User: The target is a plasmid stabilization protein from the Microgenomates group.

Target sequence: MYSLTYSPRAQKALRKLPKEYQSLILKKLAALRDNPKPRGYDKIAARMPPLYRIRIGDYRVFYFIDEQLKEVIVVDVKRRTTQTYRH

Starting nanobody, numbered sequentially: DVQLVESGGGLVQAGGSLRLSCAASGFTFSTAYLYWGRQAPGKGREWVSGISGSEGDTAYASSVKGRFTISRDNAKNTLYLQMNNLKPEDTALYYCVKPVRVRDSFNRTFSPNDYWGQGTQVTVSS

This is the structural model for those sequences.
Amino acid sequence: MYSLTYSPRAQKALRKLPKEYQSLILKKLAALRDNPKPRGYDKIAARMPPLYRIRIGDYRVFYFIDEQLKEVIVVDVKRRTTQTYRH
Amino acid sequence: DVQLVESGGGLVQAGGSLRLSCAASGFTFSTAYLYWGRQAPGKGREWVSGISGSEGDTAYASSVKGRFTISRDNAKNTLYLQMNNLKPEDTALYYCVKPVRVRDSFNRTFSPNDYWGQGTQVTVSS
């Protein structure tokens, strides 16, 4: 089981959300402890280390996976806009 | 104890090839992120190439892309750098590098606490 940590940037992004969305997102992110590569994940492999991304509702969550330390590190949470026309 | 031992450096003419090896121990090799770095005389440490853990993603600095190939052999706990079409500006001490934590790495950079080998010298004559 992976530990789950949040960068200061990710924490700040989460605190700006209405509390009901915070709870939903945090519940969905807790599942990364069991499976850091859930169905529908993306990997931005051109980066090193690779940056992983999942969608939760209208939000995209960006994270790293450290397989040695069994750690998932959430580094950003961004809202998709209605002008995100490349769905 | 983390140990990283580079080998395979030498003197080569421009246009030539070398293959560097890094024998690794003291950690789970197959899931480790591993990098090659280099340092030319009078210059800072430069990130050259990296390979991710179990998925084996690779990345390269623009100065070496298309000429260098990073690979690993998990059965031998060995990281490789195949260097082709070598140029005098590739002359440097080459290092195998293991980050302590993925979260302390920035895109294609090193952290002060990363593990470094002793290095292997590559000298490219014109």
């Amino acid at each position: 089981m992976y530990s789950l940590t949040y960068s200061p940037r990710a924490q700040k992004a989460l605190r700006k959300l209405p509390k009901e969305y915070q709870s939903l997102i945090l519940k969905k992110l807790a599942a990364l402890r069991d499976n850091p590569k859930p169905r529908g994940y993306d990997k931005i492999a051109a980066r090193m280390p690779p940056l992983y991304r999942i969608r939760i509702g209208d939000y995209r969550v960006f994270y790293f996976i450290d397989e040695q330390l069994k750690e998932v590190i959430v580094v950003d949470v961004k809202r998709r806009t209605t002008q995100t026309y490349r769905h | 104890d983390v140990q990283l031992v580079e080998s395979g450096g030498g003197l080569v003419q421009a246009g030539g090839s070398l293959r560097l090896s890094c024998a690794a121990s003291g950690f789970t090799f197959s899931t480790a992120y591993l990098y090659w770095g280099r340092q030319a005389p009078g210059k800072g440490r430069e990130w050259v190439s990296g390979i991710s853990g179990s998925e084996g993603d690779t990345a390269y600095a623009s100065s070496v892309k298309g000429r260098f190939t990073i690979s690993r052999d998990n059965a031998k706990n060995t990281l490789y750098l195949q260097m082709n079409n070598l140029k005098p500006e590739d002359t440097a001490l080459y290092y195998c590098v293991k980050p302590v934590r993925v979260r302390d790495s920035f895109n294609r950079t090193f952290s002060p606490n990363d593990y470094w080998g002793q290095g292997t010298q590559v000298t490219v004559s014109s």

Expert: All structures and binding outcomes here are computed predictions, not measurements.

User: Does S52T+G53S+N107G leave the binder's affinity intact?

Expert: No, predicted affinity drops. In CDR2, Thr52 still rests on target Met48 and Pro50, and Ser53 gains a hydrogen bond to target Glu67. In CDR3, however, Gly107 gives up packing against target Arg47, and neighboring Arg108 loses its bonds to the target backbone, which may outweigh the gain.

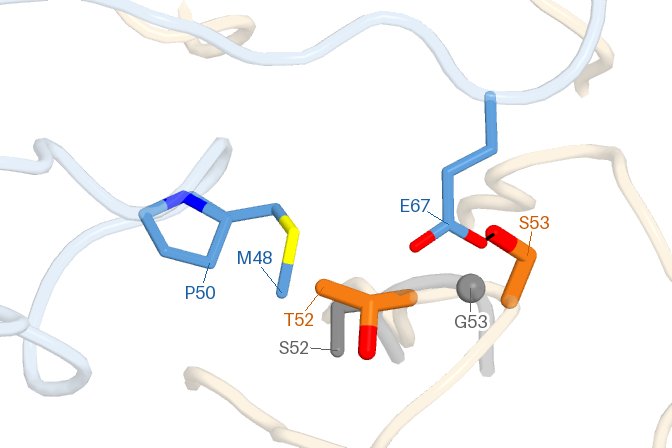
S52T and G53S near target Met48, Pro50 and Glu67, with old side chains gray, new ones orange and target residues blue. Dashes in these pictures mark polar contacts in a single prediction; the description keeps to bonds found in a majority of the models.

User: Thinking about A32Q+I51M+R101N. Worth it?

Expert: Probably not; binding is predicted to fall sharply, and no reliable complex emerges. Binder Ala32 and Ile51 only graze the target, but Arg101 lies against target Leu69 and pairs with Glu71. Neutral asparagine cannot form that salt bridge, though any of the three mutations could be responsible.

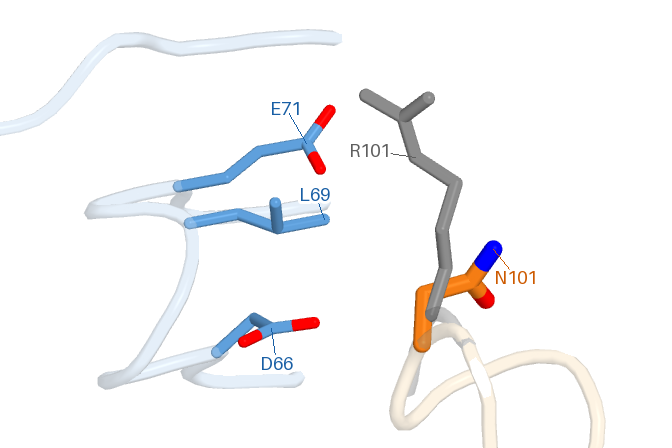
R101N near target Asp66, Leu69 and Glu71.

User: Weaker or stronger: the binder with Y33K+S52D?

Expert: Much weaker, by prediction, with no dependable docking. Binder Tyr33 in CDR1 covers target Met48, Pro49 and Pro50, and Ser52 shares that patch. Placing charges against such a nonpolar surface is probably costly.

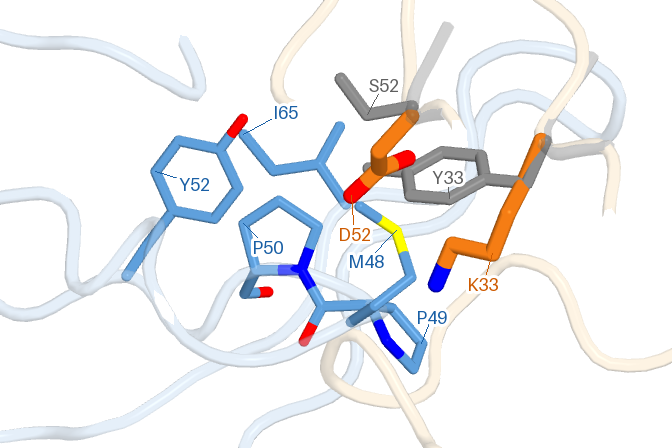
Y33K and S52D overlaid on the parent's pose, near target Met48, Pro49 and Pro50.

User: Is the Y33L+F106L version a better binder than the parent sequence?

Expert: Yes, it is predicted to be better, and it becomes the parent sequence. Binder Leu33 keeps target Met48 and Pro49 but releases Pro50. In CDR3, Leu106 settles against target Phe64, whereas phenylalanine only brushed Met48 and Pro49. Better nonpolar fit may explain the gain, which comes despite binder Arg101 losing its salt bridge.

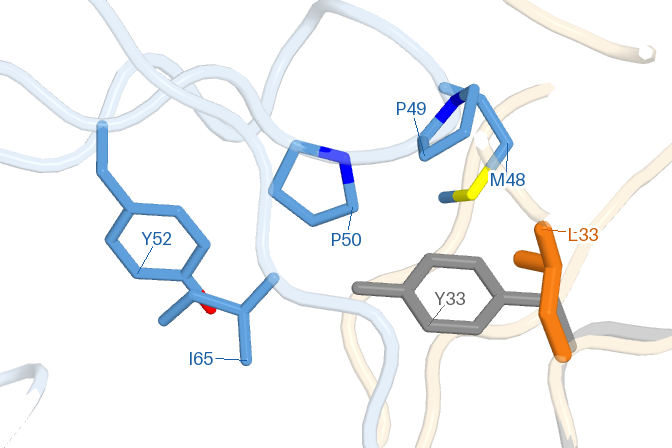
Y33L near target Met48, Pro49 and Pro50.

User: Would the T28I+Y35D+V100I+S105D variant bind less well than the parent sequence?

Expert: Yes, less well in the model. Binder Ile28 keeps the backbone hydrogen bond to target Gln68, and Ile100 remains peripheral. Asp35 loses tyrosine's packing on target Met48, Asp105 has no lasting contact, and binder Leu106 leaves target Phe64. The acids plausibly suit this hydrophobic area poorly.

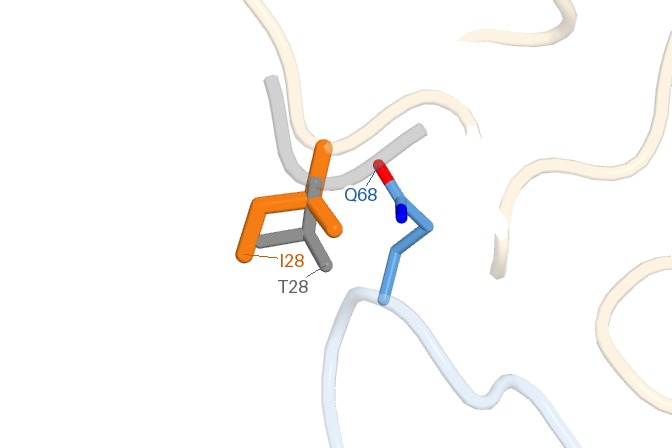
T28I near target Gln68.

User: Does L33W+S54Y hurt binding?

Expert: Yes, predicted binding suffers badly, and the binder's placement becomes uncertain. Its Leu33 fits against target Met48 and Pro49, while Ser54 makes a backbone hydrogen bond to target Glu67. Either large ring might crowd its site.

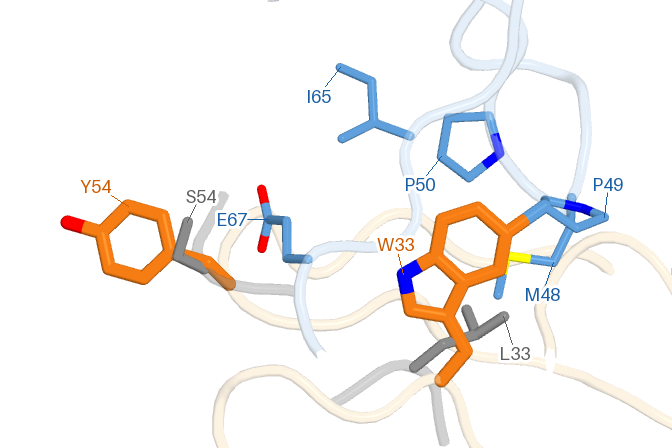
L33W and S54Y near target Met48, Pro49 and Glu67.

User: Does L33F+G50T+E55M+R108F leave affinity intact?

Expert: No, computed affinity plunges, with no credible complex. Binder Glu55 in CDR2 forms salt bridges with target Lys37 and Lys43 and a hydrogen bond with Tyr52, which methionine cannot reproduce. The other three mutations all alter the binder's surface around target Met48, so the cause is unresolved.

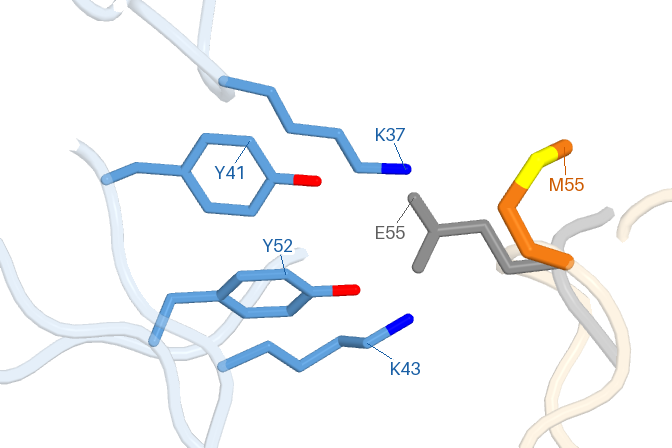
E55M overlaid on the parent's pose, near target Lys37, Lys43 and Tyr52.

User: Thinking about T58V+R101P. Worth it?

Expert: Probably not; a steep fall in binding is predicted, without a trustworthy pose. Binder Thr58 hardly meets the target, while Arg101 leans on target Leu69. Proline would remove that long side chain and might distort CDR3.

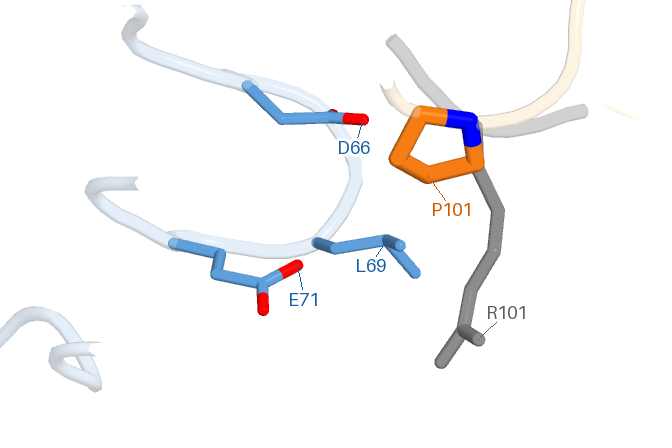
R101P near target Asp66, Leu69 and Glu71.

User: Weaker or stronger with A59V+S105I+R108G?

Expert: Stronger, as modelled, so all three carry forward. In CDR2, Val59 reaches target Ala46, Arg47 and Met48, where alanine reached only Met48. Binder Ile105 packs against target Pro49, which serine merely skimmed. Gly108 surrenders arginine's bonds to the target backbone, but binder Leu106 gains a backbone hydrogen bond to target Arg47. Fuller nonpolar coverage of this loop probably helps.

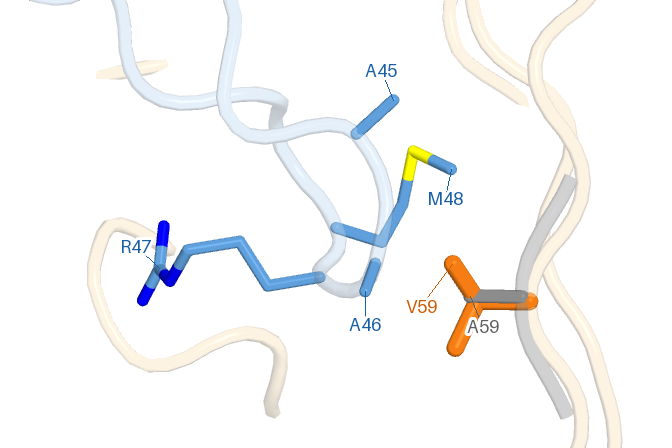
A59V near target Ala46, Arg47 and Met48.

User: Is the T28A+V100T+V102I+N107G version a better binder than the parent sequence?

Expert: Yes, the prediction is better, making this the new parent sequence. Binder Ala28 retains the backbone bond to target Gln68. Ile102, like valine, packs against target Pro49, Phe64 and Asp66 and keeps the backbone bond to Asp66, though it loses Ile73. Binder Thr100 and Gly107 contribute little contact. The contacts do not explain this gain.

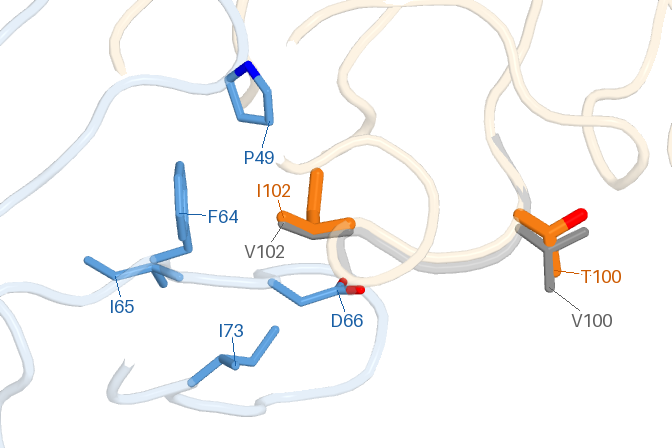
V102I and V100T near target Pro49, Phe64, Asp66 and Ile73.

User: Would the L33D+R101K variant bind less well than the parent sequence?

Expert: Yes, far less well by prediction, with no convincing binding mode. Lysine preserves binder Arg101's charge beside target Leu69, whereas Asp33 puts a carboxylate where leucine meets target Met48 and Pro49. That seems the likelier problem, though neither mutation is tested alone.

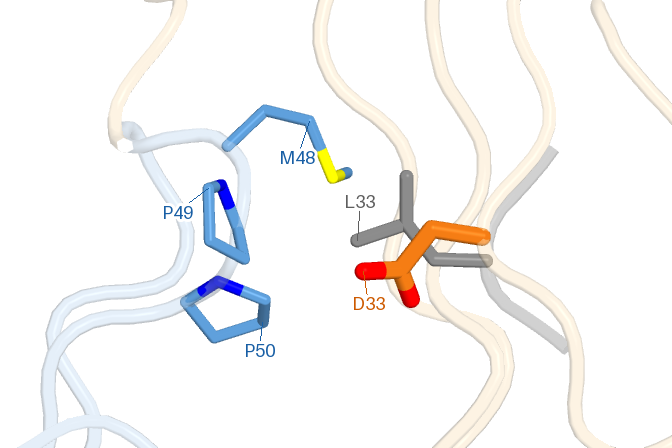
L33D near target Met48, Pro49 and Pro50.

User: Does S52N+E55R hurt binding?

Expert: Yes, modelled binding is severely hurt, and no pose is reliable. Binder Glu55 pairs with target Lys37 and Lys43 and hydrogen-bonds to Tyr41 and Tyr52. Arginine there would likely repel both lysines, while binder Asn52 may crowd target Met48 and Pro50.

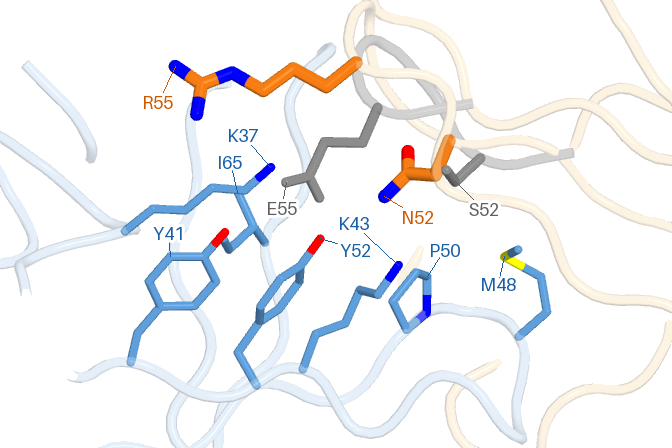
E55R and S52N near target Lys37, Lys43, Met48 and Pro50.

User: Does L33V+K98T+R101D leave affinity intact?

Expert: No, expected affinity falls steeply, and the docking is uncertain. Binder Val33 has less reach toward target Met48 and Pro49, and Thr98 is probably too short for lysine's hydrogen bond to target Gln68. Asp101 also brings negative charge near target Asp66 and Glu71.

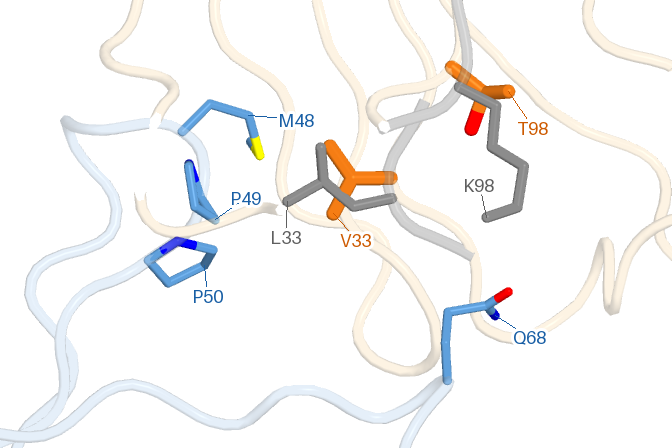
L33V and K98T near target Met48, Pro49 and Gln68.

User: Thinking about L33I+E55D+D57E+I105R. Worth it?

Expert: Probably not; a large loss of binding is predicted. Binder Ile33 keeps leucine's contacts, and both acids still pair with target Lys43. But the shorter Asp55 loses target Lys37, Tyr41 and Tyr52, Glu57 loses packing on target Lys43 and Ala45, and Arg105 scarcely reaches target Pro49. Binder Ser54 also lets go of target Glu67. Preserving the acids' charge may not suffice without the right reach.

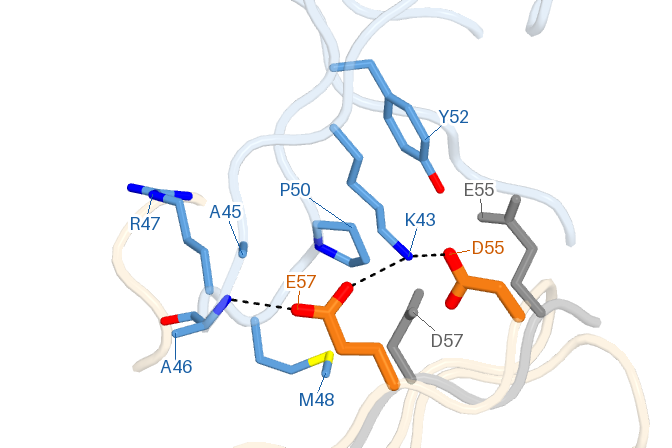
E55D and D57E near target Lys43, Ala45 and Tyr52.

User: Weaker or stronger with F27Y+E55F?

Expert: Weaker, according to the prediction. Binder residue 27 stays at the fringe, near target Gln68. Phe55 packs against target Lys37, Ile65 and Glu67 but forfeits glutamate's salt bridges and hydrogen bonds. The new packing apparently does not make up for them.

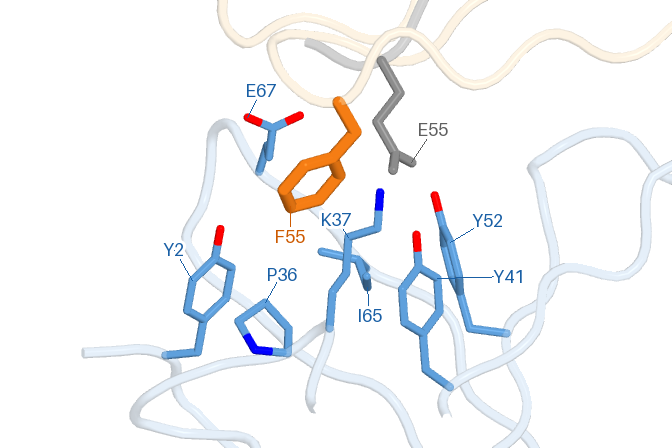
E55F near target Lys37, Ile65 and Glu67.

User: Is the R103I+L106F version a better binder than the parent sequence?

Expert: No, it is predicted to be much poorer. In CDR3, Ile103 trades arginine's hydrogen bond to target Thr5 and salt bridge with Glu71 for packing on Ile73. Phe106 keeps target Phe64 but loses the backbone bond to Arg47, and binder Ile102 loses its bond to target Asp66. The loop seems less firmly anchored.

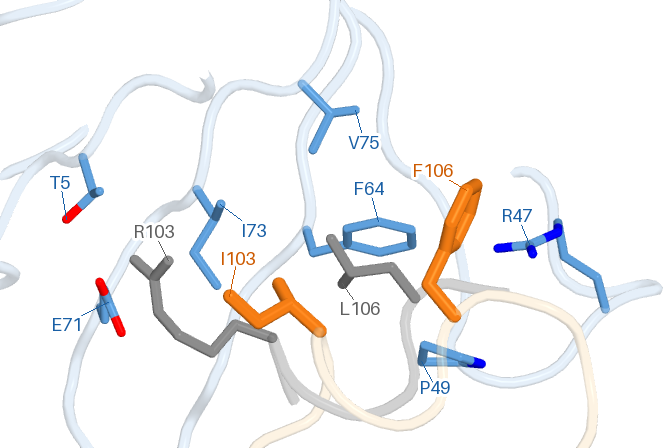
L106F and R103I near target Thr5, Arg47, Phe64, Glu71 and Ile73.

User: Which design is best overall, and what does this target want?

Expert: The best combines T28A+Y33L+A59V+V100T+V102I+S105I+L106L's round-four partner changes; written out against the start, it is T28A+Y33L+A59V+V100T+V102I+S105I+F106L+N107G+R108G. It has a confidently modelled interface and is predicted to bind far better than the start.

Its sequence: DVQLVESGGGLVQAGGSLRLSCAASGFAFSTALLYWGRQAPGKGREWVSGISGSEGDTVYASSVKGRFTISRDNAKNTLYLQMNNLKPEDTALYYCVKPTRIRDILGGTFSPNDYWGQGTQVTVSS

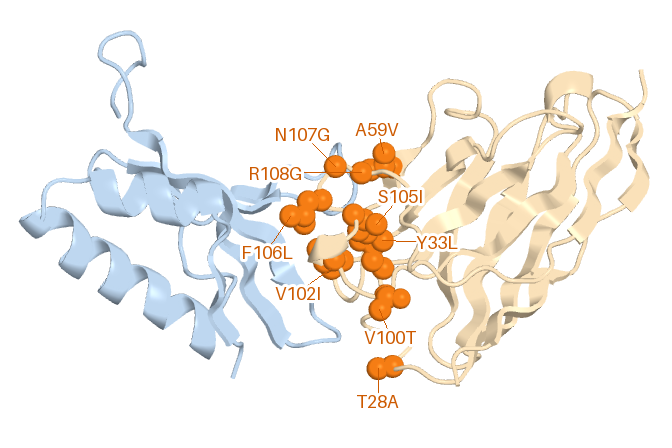
The final complex, with the target pale blue, the binder pale orange and side chains differing from the start as orange spheres.

The predictions favor nonpolar coverage of the target's Ala46–Pro50 loop and Phe64: aliphatic Leu33, Val59, Ile102, Ile105 and Leu106 on the binder, alongside Tyr35, framework Trp47 and small Ser52.

Around that core, they favor binder Glu55 and Asp57 facing the target's lysines, Arg103 pairing with target Glu71, and Arg101 against target Leu69. Binder Ser54 and Lys98 add hydrogen bonds to target Glu67 and Gln68.

They disfavor charges against the nonpolar patch, replacing binder Glu55 or Arg101, and moving away from leucine at binder position 33. Since every round combines mutations, these preferences remain inferences.